Client: The target is bacterial thioredoxin: MATQTLTQQNFDETVTGNDVVLVDFWADWCGPCKQFAPTFEKSSENHPDVVFGKVDTEAEQGLAAAANIRSIPTLMAFREGVLVFAQPGALPQSALEDLVGQVKALDMDEVRKQIAEQQAASE

The starting antibody Fv is: VH: EVQLVQSGAEVKKPGSSVKVSCKASGGNFNKLAISWVRQAPGQGLEWMGGIIPIFEVVNYAQKFQGRVTITADESTSTAYMELSSLRSEDTAVYYCARGDPLELTQPWLVASWGQGTLVTVSS VL: NFMLTQPHSVSESPGKTVTISCTRSSGSILLSLVYWYQQRPGSAPTTVIYRSINRPSGVPDRFSGSIDSSSNSASLTISGLKTEDEADYYCQSADFIGQIGVFGGGTKLTVL

Predicted complex (target, then binder):
């Protein structure tokens, strides 16, 4: 078991304090979320260097609202504290493994450069 | 630099289906985010849906849910859009389009466009 | 869901400056990126602004993009207007999580 529960209290420190963080937003009433959970857990065991976090959207309604969650499951990925992937729905295991690889391969200097350019536009 | 080349114009009868192809070259196809956008005569651009093959992500605009199917064939680097139960108001130019590879949170924003495929639905 | 509203048409003389607005109906324009497309008659669209303010290679520097959070809008500004700029212009944005892409209704630019 390598997944960890994320709450409003620990979410920011987890995301900013780890190189790669994947987040599964779920709820107990959500059948597709329960079908995805074993896939998410198995990938967490394959990647001990990656944080696989789970957010119970019923228990963490403020966090879900702040993240603009409109449907579940929703999967997010953070690299060096930056949100770099967000999609509704579950991924099959091969796609989830590919996502981890792609997040690790991102050129974060280029990503940060583009974010800084966007922030200048909003002056 | 990715080039997108689409299949040729088609004439269809009401009630039938059309399948338009979009062949990508000059990039890693399975990592591309491919959108389909249509434009009826004299009208604006309308996003229909998109696919990201490596993540097995497919999203559809609500208006087209149930009538559109978007698929990809990695072996030929080709995306497909199939629209069923055609009506005369489906007469339009259909574009494929690809996203910015660094923008995984908003993949449907268009970096470059295919040439378009005219589909005419006539009784 | 949200909508992007553009003026139906704008016109201006060569050498002048035109600004085309793109107003988002719900959700913050700051939490999403805005792209701008130029479409000449009979042609596929081309991207003239990406990531709200950036120009692709080959797009003249008289094209610029901006964001105004107070009006929840983006703008495309074309200075030094030329007759070749006569085209339809579309903005596009997405919801925050990127589930769908939304186009504005389009603006016909006439160069008098």
């Amino acid at each position: 078991m390598a997944t960890q529960t994320l709450t409003q209290q620990n979410f920011d420190e987890t995301v900013t304090g780890n190189d790669v963080v994947l987040v599964d937003f779920w709820a107990d009433w959500c059948g597709p979320c329960k079908q995805f959970a074993p896939t998410f857990e198995k990938s967490s065991e394959n990647h001990p260097d990656v944080v696989f976090g789970k957010v119970d959207t019923e228990a963490e309604q403020g966090l879900a609202a702040a993240a603009n969650i409109r449907s579940i499951p929703t999967l997010m990925a953070f690299r060096e504290g930056v949100l770099v992937f967000a999609q509704p729905g579950a991924l099959p295991q091969s796609a989830l493994e590919d996502l981890v690889g792609q997040v690790k391969a991102l050129d974060m200097d280029e990503v940060r450069k583009q974010i800084a350019e966007q922030q200048a536009a909003s002056e | 630099e990715v080039q997108l080349v689409q299949s040729g114009a088609e004439v269809k009868k009401p009630g039938s289906s059309v399948k338009v192809s979009c062949k990508a070259s000059g990039g890693n196809f399975n990592k591309l985010a491919i959108s389909w956008v249509r434009q009826a005569p004299g009208q604006g651009l309308e996003w229909m849906g998109g696919i990201i093959p490596i993540f097995e992500v497919v999203n559809y605009a609500q208006k087209f849910q149930g009538r559109v199917t978007i698929t990809a064939d990695e072996s030929t680097s080709t995306a497909y859009m199939e629209l069923s139960s055609l009506r005369s108001e489906d007469t339009a130019v259909y574009y494929c389009a690809r996203g910015d590879p660094l923008e995984l949170t908003q993949p449907w924003l268009v970096a470059s466009w295919g040439q378009g495929t005219l589909v005419t639905v006539s009784s | 869901n949200f909508m992007l509203t553009q003026p139906h048409s704008v016109s201006e003389s060569p050498g002048k400056t035109v600004t085309i607005s793109c107003t988002r109906s719900s959700g913050s324009i700051l939490l999403s990126l805005v792209y701008w497309y130029q479409q000449r008659p009979g042609s596929a669209p081309t991207t003239v602004i990406y990531r709200s303010i950036n120009r692709p290679s080959g797009v003249p520097d008289r094209f610029s993009g901006s964001i105004d959070s107070s009006s929840n809008s983006a703008s495309l500004t074309i200075s030094g207007l030329k007759t070749e700029d006569e085209a339809d212009y579309y903005c596009q944005s997405a919801d925050f999580i990127g589930q769908i892409g939304v186009f504005g209704g389009g603006t016909k630019l006439t160069v008098l």

Consultant: Every structure here, and every rise, fall or lack of change in affinity, is computed rather than measured.

Client: Numbering sequentially along each chain, what does VH L102V do?

Consultant: VH Leu102, in CDR-H3, grazes target Glu110 and Gln114. Predicted affinity decreases with valine, so leucine stays. No reliable pose emerges to explain why.

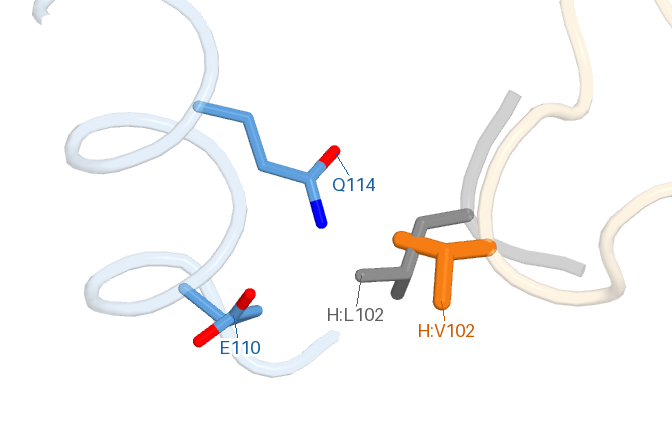
VH L102V beside target Glu110 and Gln114, with the old side chain gray, the new one orange and target residues blue. Only one of the repeated predictions is pictured each time, with dashes for its possible hydrogen bonds; the text follows the consensus of the predictions, so the two can differ.

Client: And VH F55T?

Consultant: This CDR-H2 phenylalanine rests against target Phe85, Leu99 and Gln102. Predicted affinity is lower than for the start, which remains the incumbent. The new pose is uncertain, but a small polar threonine probably cannot cover that largely hydrophobic patch.

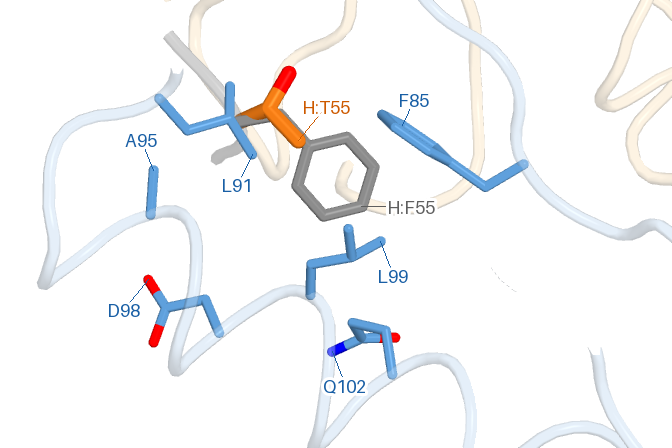
VH F55T with target Phe85, Leu99, Gln102 and nearby residues.

Client: What about VH E103M?

Consultant: VH Glu103, in CDR-H3, has no consistent partner on the target. Predicted affinity increases, making this design the incumbent. Both the methionine and neighbouring VH Leu102 now contact target Val111, which likely prefers nonpolar company to a carboxylate.

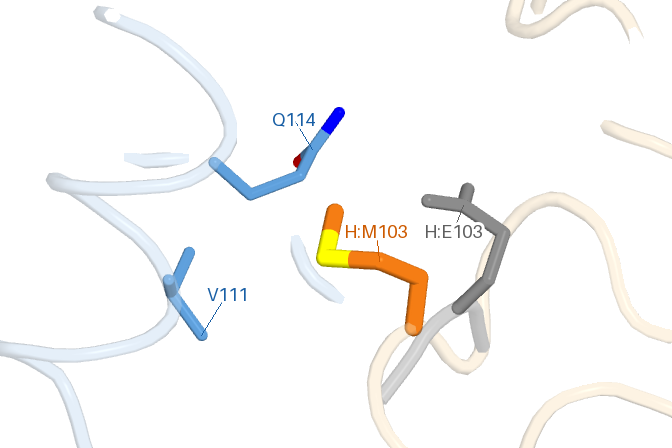
VH E103M near target Val111 and Gln114.

Client: How does VL S52D fare?

Consultant: VL Ser52, in CDR-L2, brushes target Gln118. With aspartate, predicted affinity is much lower, and serine is kept. There is no dependable pose, so repulsion from nearby target Glu117 is only a possibility.

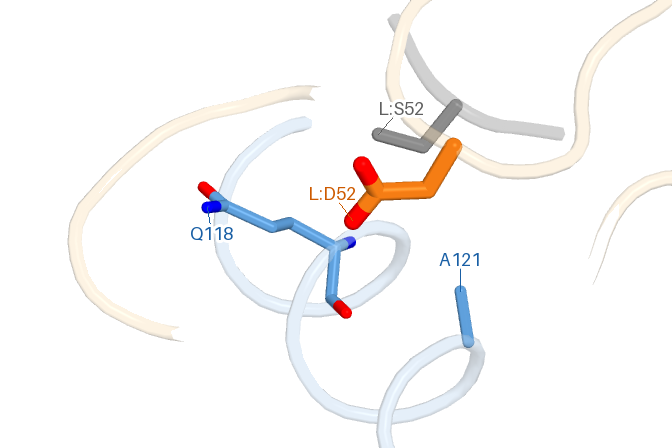
VL S52D near target Gln118 and Ala121.

Client: What happens with VH M103H?

Consultant: The incumbent's methionine lies against target Val111. Predicted affinity decreases sharply, so methionine stays. The histidine cannot be placed with confidence, but its result and glutamate's both suggest that this position favors a flexible, nonpolar side chain.

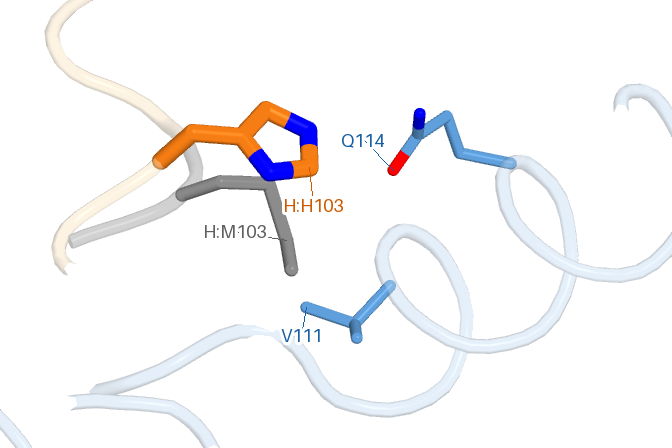
VH M103H near target Val111 and Gln114.

Client: And VL L33F?

Consultant: VL Leu33, in CDR-L1, only just reaches target Gln118. Predicted affinity is much higher, and the mutation joins the incumbent. The ring lies across Gln114, Ile115 and Gln118 on a target helix. Elsewhere, VH Met103 gains contact with target Val84, and VH Leu104 and Thr105 form backbone-to-backbone hydrogen bonds with that same strand residue. Although VL Ile53 loses target Ala121, the broad ring seems to seat the antibody so that CDR-H3 can pair with the strand.

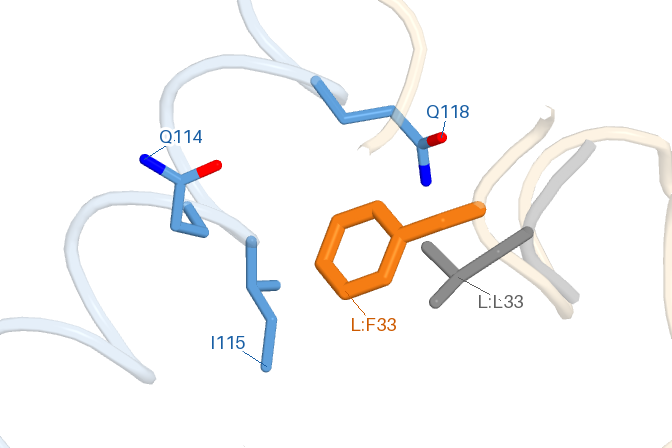
VL L33F with target Gln114, Ile115 and Gln118.

Client: What does VL L30I change?

Consultant: VL Leu30, also in CDR-L1, leans on target Gln118. Predicted affinity is essentially unchanged, so the incumbent stands. VL Ile30 and Ser32 make backbone hydrogen bonds to that glutamine, while VL Ser52 stops packing against it and VL Phe33 loses target Ile115. The gains and losses plausibly cancel.

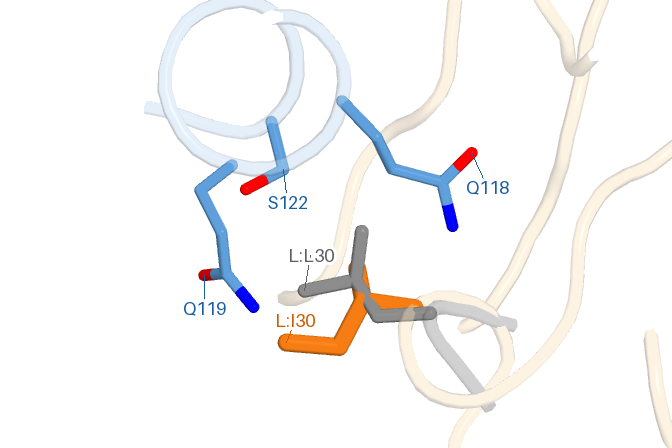
VL L30I with target Gln118, Gln119 and Ser122.

Client: How about VL R51N?

Consultant: This CDR-L2 arginine lies against target Gln114. The mutation brings a large decrease in predicted affinity and is dropped. Asparagine hydrogen-bonds to the same glutamine, but VH Leu102 and Met103 both lose target Val111. The long arginine may help position CDR-H3, and a new hydrogen bond apparently cannot repay that lost packing.

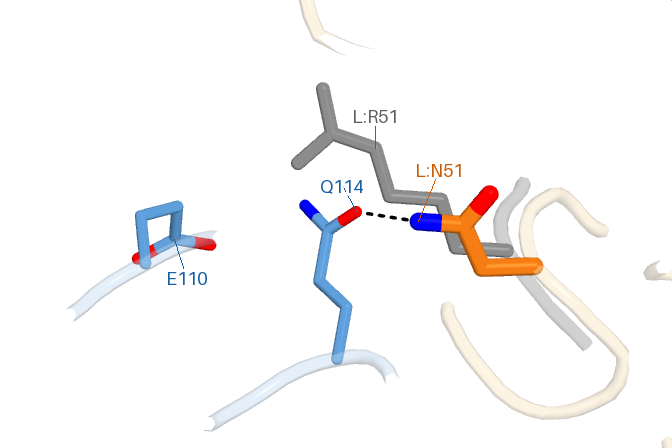
VL R51N near target Glu110 and Gln114.

Client: What follows from VL F33T?

Consultant: The phenylalanine spans target Gln114, Ile115 and Gln118. Predicted affinity is far lower with threonine, so the ring stays. Threonine merely skims target Gln118, and VH Leu102 and Met103 lose contacts too. This supports the idea that bulk here steadies CDR-H3.

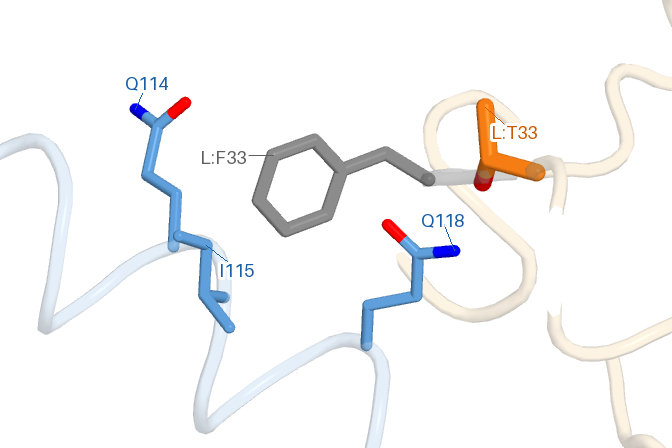
VL F33T with target Gln114, Ile115 and Gln118.

Client: And VH V57E?

Consultant: VH Val57, in CDR-H2, sits against target Gln87. Predicted affinity decreases, and valine is retained. Glutamate hardly reaches that glutamine, and VH Glu56 loses target Pro92. Placing two acidic residues side by side may unsettle the loop.

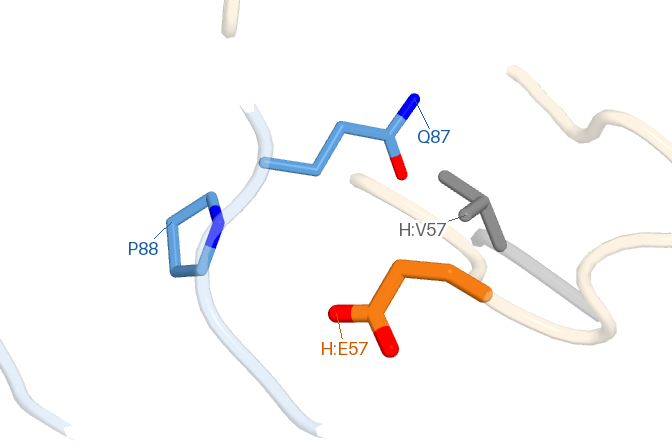
VH V57E near target Gln87 and Pro88.

Client: What about VL G98Q?

Consultant: VL Gly98, in CDR-L3, makes only glancing contact with target Gln87. Predicted affinity is higher, and this design becomes the incumbent. The glutamine packs against Arg70 in a target loop. Next door, VL Gln99 gains a hydrogen bond to the backbone of target Ala86, while VL Ile97 trades that alanine for target Asn68. Both the added reach and the rearranged contacts may contribute.

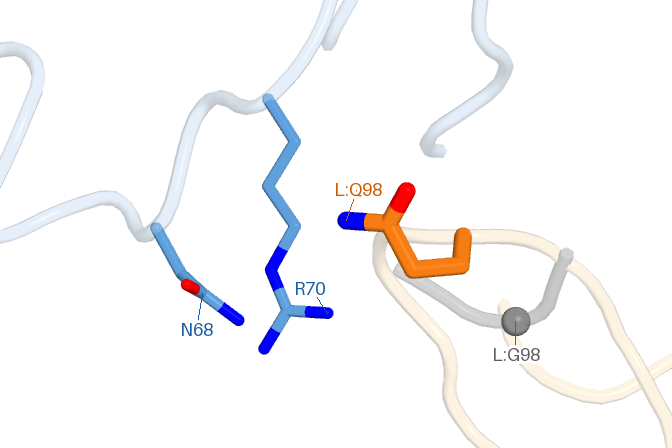
VL G98Q near target Asn68 and Arg70, with the old binder laid onto the new pose.

Client: How does VH L102D compare?

Consultant: By now VH Leu102 contacts target Glu110, Val111 and Gln114. Aspartate gives lower predicted affinity and is not kept. It finds no lasting partner, VH Met103 loses its packing, and VH Leu104 loses its backbone bond to target Val84. Repulsion from target Glu110 is plausible, though the earlier valine result suggests that leucine's length also matters.

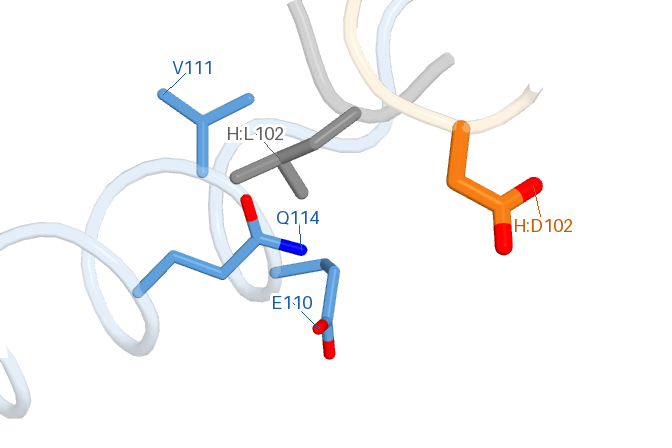
VH L102D with target Glu110, Val111 and Gln114.

Client: And VL F33S?

Consultant: The incumbent's ring still covers target Gln114, Ile115 and Gln118. Predicted affinity decreases steeply, leaving the incumbent in place. Serine keeps just a faint contact with target Gln118, and VH Leu102 loses target Glu110 and Val111. Since leucine, threonine and serine all trail phenylalanine, the site probably needs a broad surface as well as a nonpolar one.

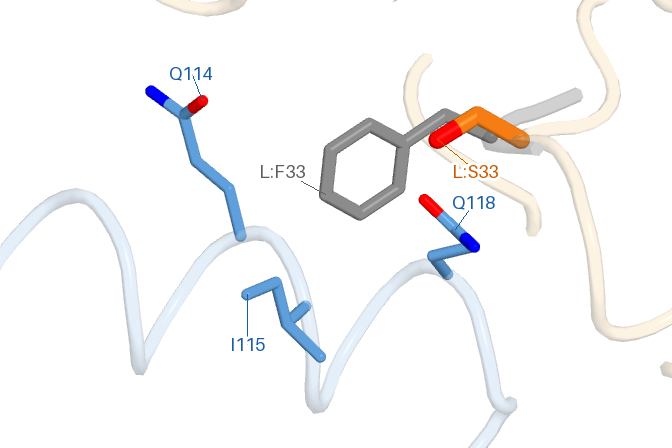
VL F33S with target Gln114, Ile115 and Gln118.

Client: What does VL Q99L do?

Consultant: VL Gln99, in CDR-L3, runs along target Ala86, Gln87 and Pro88, hydrogen-bonding to the alanine's backbone and to the glutamine. Predicted affinity is lower, so the mutation is set aside. Leucine contacts only target Gln87, which also loses its hydrogen bond with VH Asn59. A nonpolar side chain cannot sustain this network, and a new salt bridge between VL Arg51 and target Glu110 apparently does not compensate.

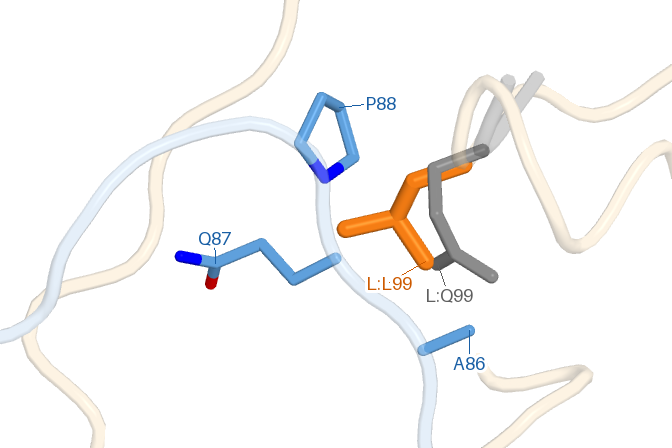
VL Q99L with target Ala86, Gln87 and Pro88.

Client: How about VH N30R?

Consultant: VH Asn30, in CDR-H1, makes no stable contact with the target. Predicted affinity increases, and arginine is carried forward. It forms a salt bridge with target Asp98, while VH Ile54 picks up contact with target Gln102. Length and positive charge likely let it engage an acid that asparagine could not.

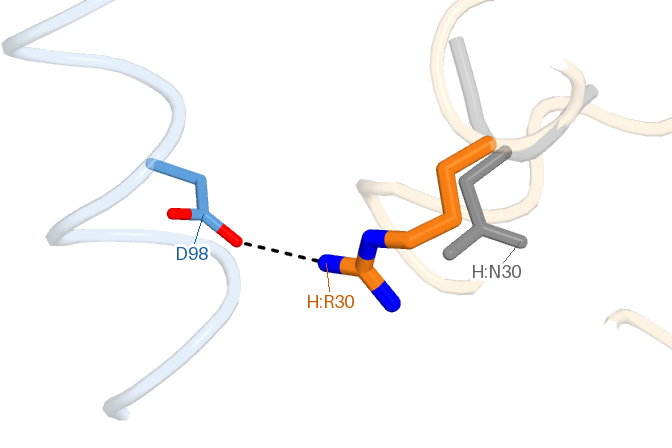
VH N30R beside target Asp98.

Client: Which design is best overall?

Consultant: The one combining VH N30R/E103M with VL L33F/G98Q. Its predicted affinity is much higher than the start's, and its interface is modelled with confidence. Its sequence is: VH: EVQLVQSGAEVKKPGSSVKVSCKASGGNFRKLAISWVRQAPGQGLEWMGGIIPIFEVVNYAQKFQGRVTITADESTSTAYMELSSLRSEDTAVYYCARGDPLMLTQPWLVASWGQGTLVTVSS VL: NFMLTQPHSVSESPGKTVTISCTRSSGSILLSFVYWYQQRPGSAPTTVIYRSINRPSGVPDRFSGSIDSSSNSASLTISGLKTEDEADYYCQSADFIQQIGVFGGGTKLTVL

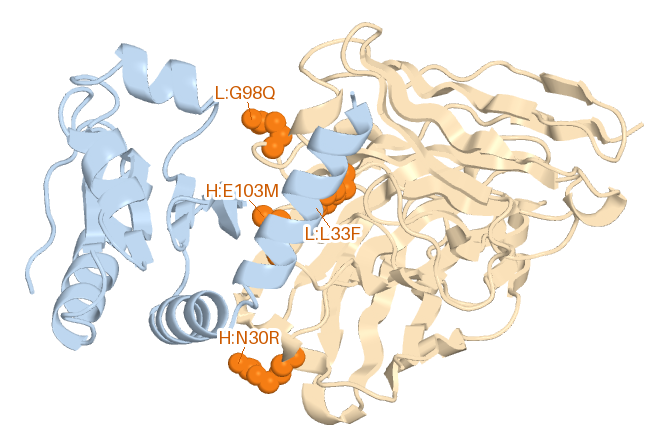
The whole final complex, with the target pale blue, the binder pale orange and side chains that differ from the start as orange spheres.

Client: So what does this target want from a binder?

Consultant: The predictions favor an aromatic ring at VL 33 against target Gln114, Ile115 and Gln118, and long nonpolar side chains at VH 102 and 103 around target Val111. These accompany backbone pairing of VH 104 and 105 with target Val84. They also favor phenylalanine at VH 55 over target Phe85 and Leu99, and valine at VH 57 beside target Gln87.

At the polar sites they prefer reach: arginine at VH 30 for target Asp98, arginine at VL 51 along target Gln114, and glutamines at VL 98 and 99 for target Arg70 and the strand around target Gln87.

They argue against shrinking VL 33, VL 51, VH 55 or VH 102, against histidine at VH 103, and against leucine at VL 99. Acidic side chains fare poorly at VL 52 and at VH 57, 102 and 103.